# Shaping a minibinder for a Listeria DUF3885 protein

The starting design is a 65-residue, three-helix minibinder that lays its middle helix against the target, a DUF3885 domain-containing protein from Listeria.

Target sequence: MIIEKLKKDEHLSVQITNSLGNEIISVYGKYINNNSVDLDTAIRLKKIDLNWTLYEVQRDQEYLIREFSDETLAKLSLYLYVSNHFNPVEPDDVVIEKLWELESDSDLEVADNCLADALGSQYYSFRESRIDCINLKLREDNHYDIYYLSPTGEIAMISEDRKLPNAFIVVYNFGFVLKQFKEVIYPQLIAYDLSPSQVELLKRVYLKK

Starting binder: MDRELYRAVWRALLEGKRRRRRRGRNLPASVWLALEQSPDPEVQRLFDAFLDDDEAEVEAILAAR

Modelled complex:
Amino acid sequence: MIIEKLKKDEHLSVQITNSLGNEIISVYGKYINNNSVDLDTAIRLKKIDLNWTLYEVQRDQEYLIREFSDETLAKLSLYLYVSNHFNPVEPDDVVIEKLWELESDSDLEVADNCLADALGSQYYSFRESRIDCINLKLREDNHYDIYYLSPTGEIAMISEDRKLPNAFIVVYNFGFVLKQFKEVIYPQLIAYDLSPSQVELLKRVYLKK
Amino acid sequence: MDRELYRAVWRALLEGKRRRRRRGRNLPASVWLALEQSPDPEVQRLFDAFLDDDEAEVEAILAAR
Repeated sequence: MIIEKLKKDEHLSVQITNSLGNEIISVYGKYINNNSVDLDTAIRLKKIDLNWTLYEVQRDQEYLIREFSDETLAKLSLYLYVSNHFNPVEPDDVVIEKLWELESDSDLEVADNCLADALGSQYYSFRESRIDCINLKLREDNHYDIYYLSPTGEIAMISEDRKLPNAFIVVYNFGFVLKQFKEVIYPQLIAYDLSPSQVELLKRVYLKK
Repeated sequence: MDRELYRAVWRALLEGKRRRRRRGRNLPASVWLALEQSPDPEVQRLFDAFLDDDEAEVEAILAAR
């Protein structure tokens, strides 16, 4: 099952406690990356009565991520969050270095070509706000907002008032994560017969937004 | 992470950025994504200030605790 996959991962430590029908699943990394700023992170899923709540735990503080009424969805969310956090697929540093050189609005076409080649144009939008992708939107002062727009029109803000070249880099990084979800993660989820709204919820969990 | 280590990590990121800026380089993609995705509001404020090259604000946030 989902939790058994986590237990078999040699890079993870899974702790499960049960008391009076309440279940707490905590996932830790066994091999801490020396370059990580989140060295003591746990990902925790709590069941209280019939409700499931996903947390990221930092320095003894529990940060609420999402709430669920469905056990399967909650456990899938834990799995995806853990996978993104402890075993992320790395964006390409060569792409980042190219984007870092693009410091002006006059570089938008060059940035667009770079991202289309690196990601595919379906994962981001520079001009029109488009659903189901990472959007770049100009503010009044040549700074940008970056956001994900859900198929139902909900905005998940990623970064606000971000200067170039950093704005292009944010689009690339989150476009890369969205691409991983759609091309790698989603095919693995088909067997669970999820509704479109459930798939969208898992996508937002995987984006950590 | 104890508070001293946390401060040392952020100061090391600032020092590395000053060196990389002279060479036109920035954070590794994995570090960038981890910081950008953090649910901790303090990390978000630190990272915003860091990306805006506001070193005084980074130090002010670190010193507040």

On that helix, the binder's Trp32 and Leu33 meet a largely nonpolar patch including target Ile169, Phe174 and Val177. Binder Pro39 and Pro41 rest on target Tyr63, while binder Asp48 pairs with target Arg162. Every structure and binding outcome here is computed, not measured.

## Leucine 13 to isoleucine, valine 31 to proline

Binder Leu13 grazes target Val37, and binder Val31 has no lasting contact. Relative to the start, would these substitutions be expected to raise or lower binding?

Lower it, most likely. The variant cannot be placed reliably on the target. Proline may disrupt the middle helix, though neither substitution is tested alone.

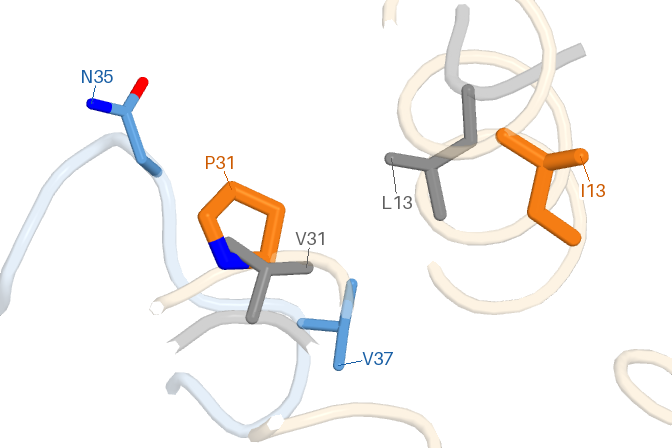
Leucine 13 to isoleucine and valine 31 to proline, overlaid on the earlier pose by target Asn35 and Val37, with old side chains gray, new ones orange and target residues blue. The close-ups each come from a single predicted structure, whose polar contacts are dashed; the text goes by what most predictions agree on, which may be fewer bonds.

## Leucine 14 to glutamate

Leu14, in the binder's first helix, makes no stable target contact. Is the glutamate variant a weaker or stronger partner?

Far stronger, predictions suggest, and it is carried forward. Glu14 also stays clear, but binder Arg22 gains target Trp100 and a salt bridge to target Glu103, while packing on target Val37 recedes. The benefit may come indirectly, through altered seating.

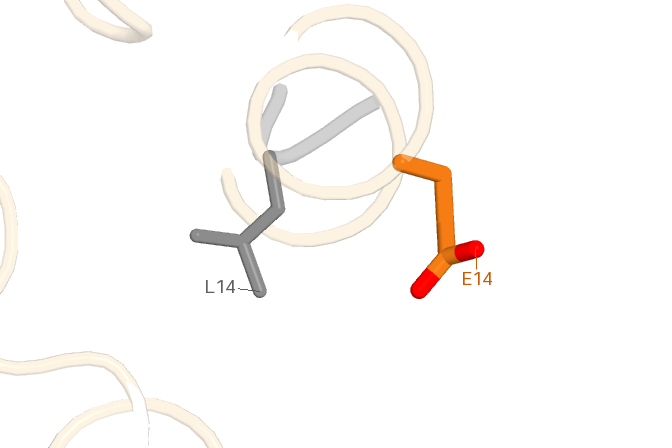
Leucine 14 to glutamate, with the old binder overlaid on the new pose and no target residue close enough to draw.

## Aspartate 2 to leucine, tryptophan 32 to serine, aspartate 48 to tryptophan

Binder Asp2 touches target Gln58, Trp32 covers target Trp100, Asn166, Ile169 and Val170, and Asp48 pairs with target Arg162. How does this variant stack up against the best design so far?

Far behind in predicted binding. Leu2 meets target Arg59, Ser32 only brushes target Asn173, and Trp48 trades the salt bridge for packing. Losing Trp32's broad ring is a plausible but unisolated cause.

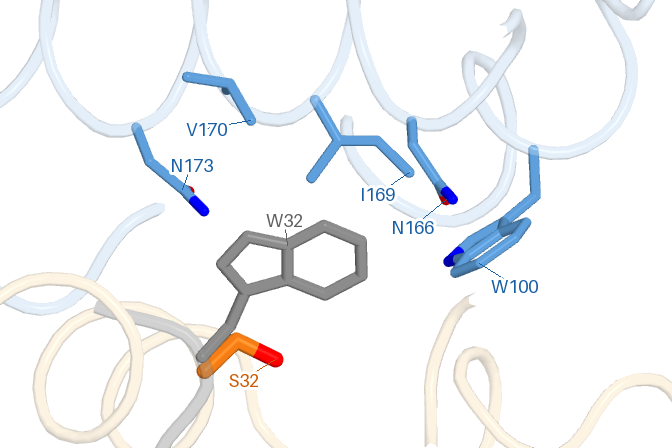
Tryptophan 32 to serine, beside target Trp100, Asn166, Ile169, Val170 and Asn173.

## Proline 28 to threonine, glutamate 36 to leucine

The binder's loop residue Pro28 has no regular partner, while Glu36 hydrogen-bonds to target Ser159 and rests on target Val170 and Phe174. Does this pair undermine the best design so far?

No, it is predicted to build on it, and both substitutions stay. Leu36 keeps the nonpolar packing, Thr28 remains free, and binder Asp52 gains a salt bridge to target Arg162. Either substitution could be responsible.

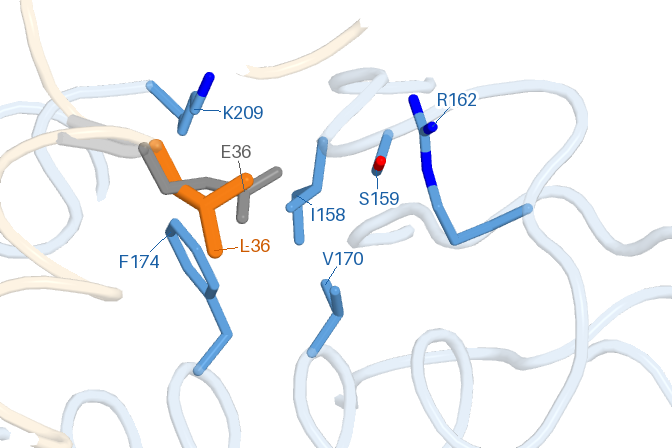
Glutamate 36 to leucine, near target Ser159, Val170 and Phe174.

## Arginine 23 to leucine, leucine 36 to aspartate, phenylalanine 47 to leucine

Of these binder residues, only Leu36 steadily engages the target, at its Val170, Phe174 and Lys209. Is binding tightened or loosened?

Tightened, by the look of the model, and all three are kept. Asp36 adds a salt bridge to target Lys209, Leu47 skims target Arg162, and Leu23 finds no partner. The new charge pair may help, but its share is uncertain.

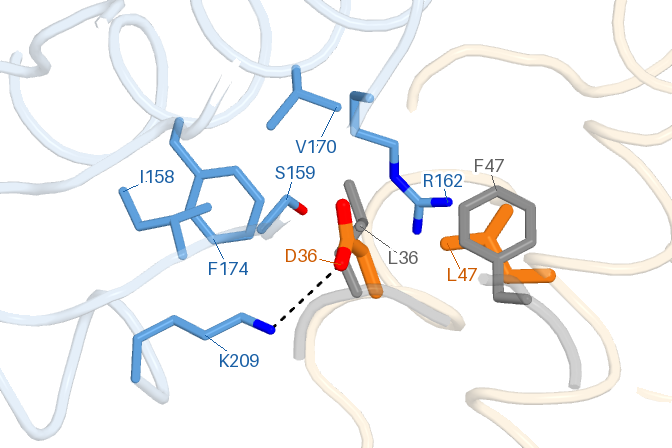
Leucine 36 to aspartate and phenylalanine 47 to leucine, near target Arg162, Phe174 and Lys209.

## Leucine 33 to glutamate, leucine 51 to valine

Binder Leu33 nestles against target Asn173, Phe174 and Val177, and Leu51 against target Arg162 and Asn166. Is this pair likely to strengthen binding?

No, it is predicted to weaken it greatly, and no dependable bound arrangement emerges. Burying a charge in the nonpolar patch is probably costly, although the shorter valine may contribute.

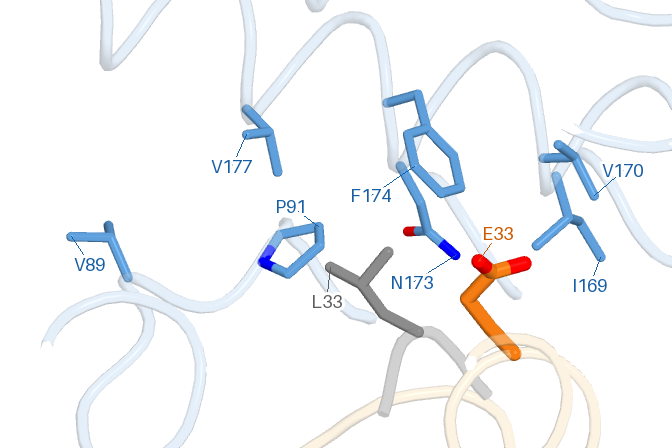
Leucine 33 to glutamate, among target Asn173, Phe174 and Val177.

## Arginine 19 to glutamate, arginine 20 to glycine, arginine 25 to glutamate

Binder Arg19 and Arg20 lack lasting contacts, but Arg25 pairs with target Glu97 and Glu101 and leans on target Trp100. Would these substitutions be expected to raise or lower binding?

Neither; it would likely stay about the same, and they are not kept. Glu25 loses the salt bridges yet still touches target Trp100. Those bridges may be dispensable, or offset by new hydrogen bonds from binder Arg22 and Ala29.

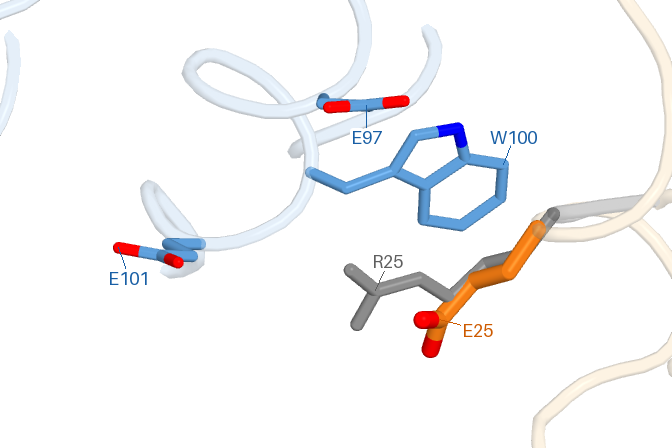
Arginine 25 to glutamate, beside target Glu97, Trp100 and Glu101.

## Aspartate 36 to tyrosine, glutamine 44 to alanine

Binder Asp36 pairs with target Lys209, which Gln44 on the binder's third helix just reaches. Is this variant a weaker or stronger partner?

Weaker, as modelled. Tyr36 spreads over target Ser159, Val170 and Phe174, while Ala44 loses touch. The extra packing may not repay the lost salt bridge.

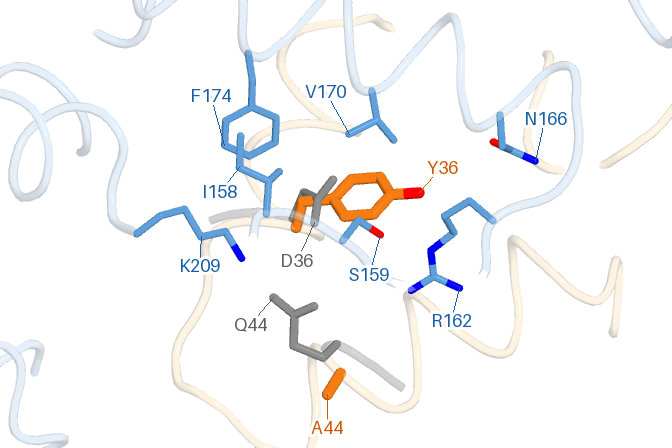
Aspartate 36 to tyrosine and glutamine 44 to alanine, near target Ser159, Val170, Phe174 and Lys209.

## Leucine 33 to tryptophan

Binder Leu33 sits against target Asn173, Phe174 and Val177. How does the tryptophan variant compare with the best design so far?

Far behind it in computed binding, even though Trp33 keeps those partners and adds target Leu207 and Lys208. Given the glutamate variant too, this site seems to suit a nonpolar side chain of moderate size.

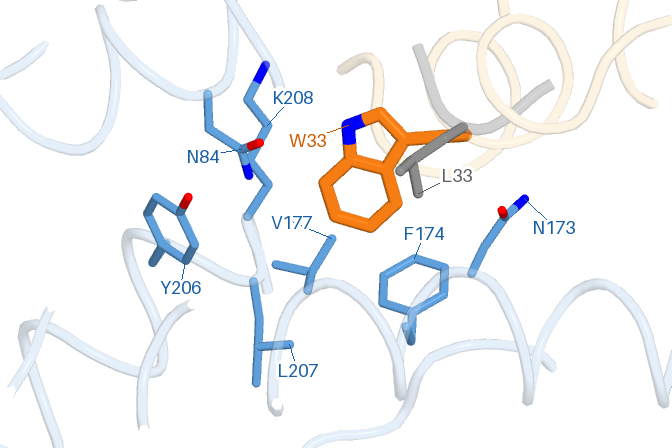
Leucine 33 to tryptophan, among target Phe174, Val177, Leu207 and Lys208.

## Arginine 25 to leucine, glutamine 37 to glycine

Binder Arg25 engages target Glu97, Trp100 and Glu101. Binder Gln37 lies against target Phe174 and Lys208 and hydrogen-bonds to the target's Leu207 backbone. Does replacing both undermine binding?

Yes, severely, by prediction. Leu25 disengages, and Gly37 merely brushes target Tyr81 and Lys208. Since an earlier variant tolerates losing Arg25, suspicion falls on glycine, which removes the hydrogen bond and may destabilize the helix.

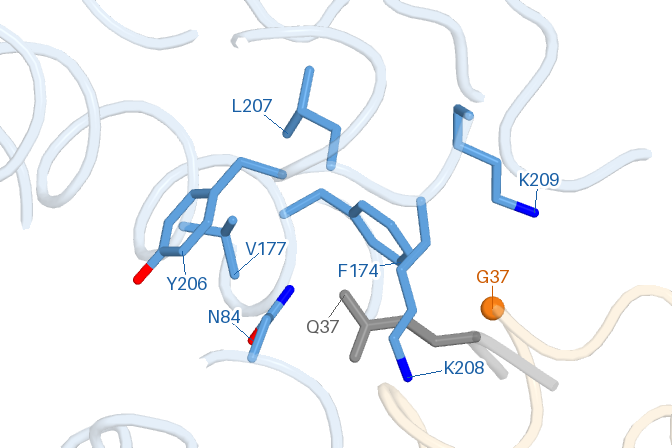
Glutamine 37 to glycine, near target Phe174, Leu207 and Lys208.

## Glutamate 4 to leucine, aspartate 36 to histidine, aspartate 40 to asparagine

Binder Glu4 hydrogen-bonds to the target's Ile32 backbone, Asp36 pairs with target Lys209, and Asp40 hydrogen-bonds to target Tyr63. With these substitutions, is binding tightened or loosened?

Loosened, the prediction suggests. Leu4 lets go and His36 loses target Lys209, although Asn40 adds a hydrogen bond to target Gln58. Either loss could explain the decline.

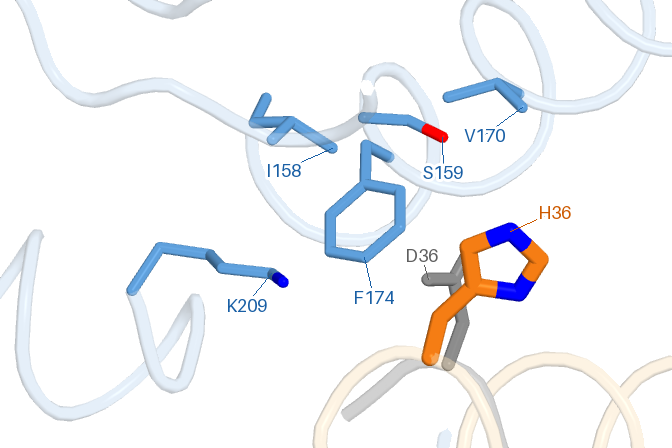
Aspartate 36 to histidine, near target Phe174 and Lys209.

## Arginine 25 to proline, aspartate 36 to histidine

Binder Arg25 forms salt bridges with target Glu97 and Glu101, as Asp36 does with target Lys209. Is this pair likely to strengthen binding?

No, much weaker binding is expected. Pro25 still meets target Trp100, and His36 contacts target Val170 and Phe174, but those salt bridges vanish. A stiffened loop may compound the missing acid at position 36.

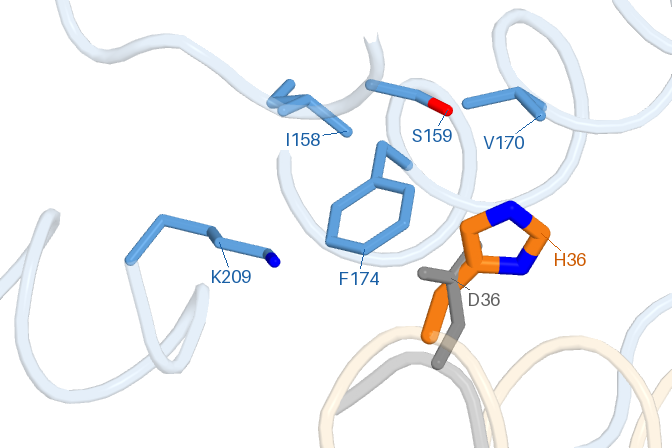
Aspartate 36 to histidine, beside target Val170, Phe174 and Lys209.

## Threonine 28 to serine

Binder Thr28 lightly touches target Asp93. Would serine be expected to raise or lower binding?

Neither, most likely, so threonine stays. Ser28 makes the same glancing contact, suggesting that threonine's methyl group matters little.

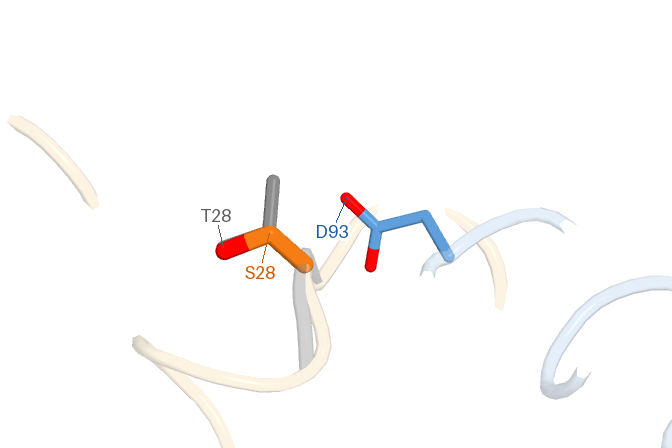
Threonine 28 to serine, beside target Asp93.

## Aspartate 36 to glutamate

Binder Asp36 rests on target Phe174 and pairs with target Lys209. Is the glutamate variant a weaker or stronger partner?

Apparently neither, as computed, and aspartate remains. The longer acid pairs with target Arg162 instead and hydrogen-bonds to target Ser159. Since glutamate is the original residue, the earlier gains involving position 36 may owe much to the accompanying substitutions.

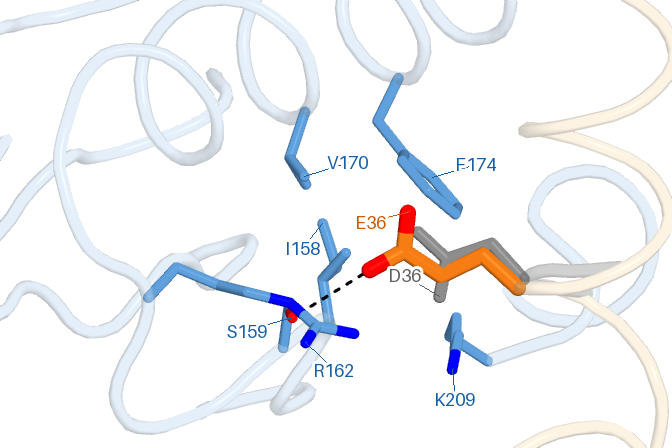
Aspartate 36 to glutamate, near target Ser159, Arg162 and Lys209.

## Glutamate 4 to aspartate

Binder Glu4 touches target Ile32 and hydrogen-bonds to its backbone. How does the shorter acid stack up against the best design so far?

Roughly level in predicted binding, so glutamate stays. Asp4 keeps the packing without the hydrogen bond, which therefore seems inessential.

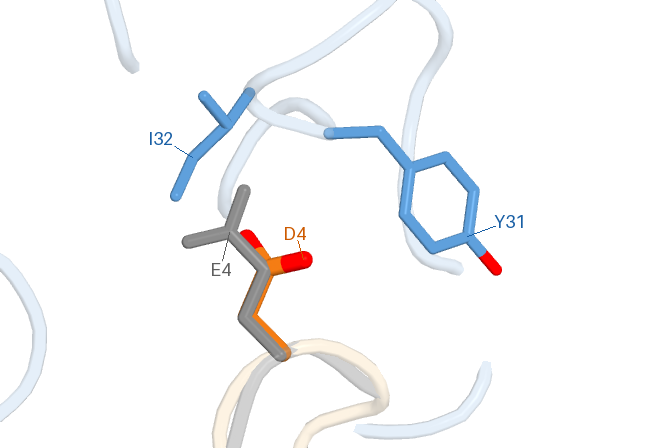
Glutamate 4 to aspartate, beside target Tyr31 and Ile32.

## Glycine 24 to leucine

Gly24, in the binder's arginine-rich loop, grazes target Trp100. Does leucine undermine what the best design so far does well?

Yes, predicted binding falls sharply. Leu24 settles against target Trp100, but distant binder Asp2 loses target Thr41 and His85. The local contacts do not explain the drop; perhaps the loop needs a backbone shape that favors glycine.

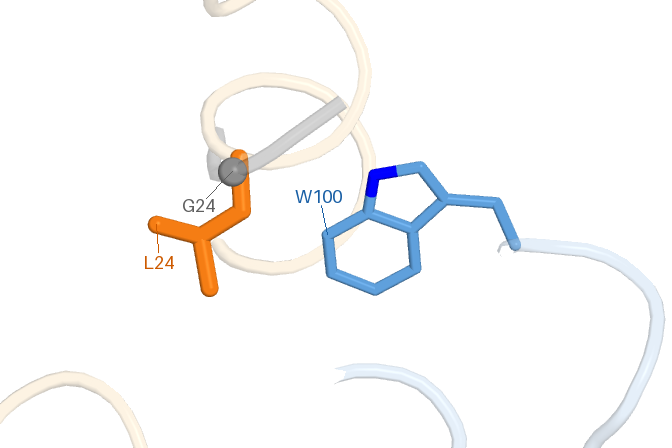
Glycine 24 to leucine, beside target Trp100.

## What the target wants from a binder

The best design overall: MDRELYRAVWRALEEGKRRRRRLGRNLTASVWLALDQSPDPEVQRLLDAFLDDDEAEVEAILAAR

Predicted to bind far better than the start, it carries leucine 14 to glutamate, arginine 23 to leucine, proline 28 to threonine, glutamate 36 to aspartate and phenylalanine 47 to leucine.

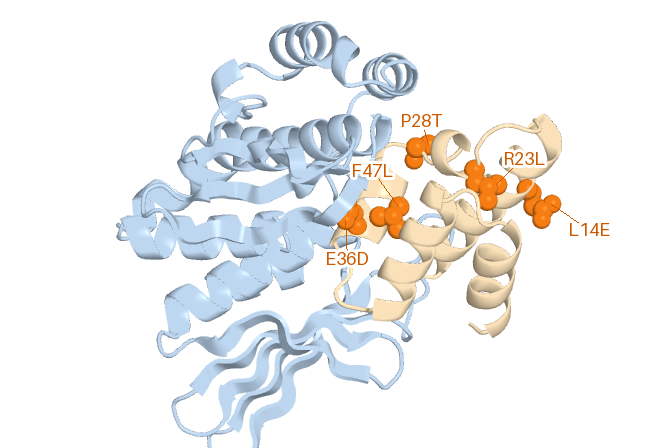
The final complex, with the target pale blue, the binder pale orange and side chains that differ from the start as orange spheres.

The predictions favor an interface carried by the binder's middle helix: a broad aromatic at 32 against target Trp100 and Ile169, leucine at 33 against target Phe174 and Val177, and glutamine at 37 reaching the target's Leu207 backbone. Either acid suits position 36, near target Arg162 and Lys209. Support for positions 32 and 37 comes only from combined substitutions.

Beyond that helix, they favor glutamate over leucine at binder position 14, despite its lack of contact, and glycine at 24. They argue against charge or extra bulk at 33, tiny residues at 32 or 37 and, more tentatively, rings at 36 or proline at 25 or 31. A larger side chain that touches more of the target can still lower predicted binding.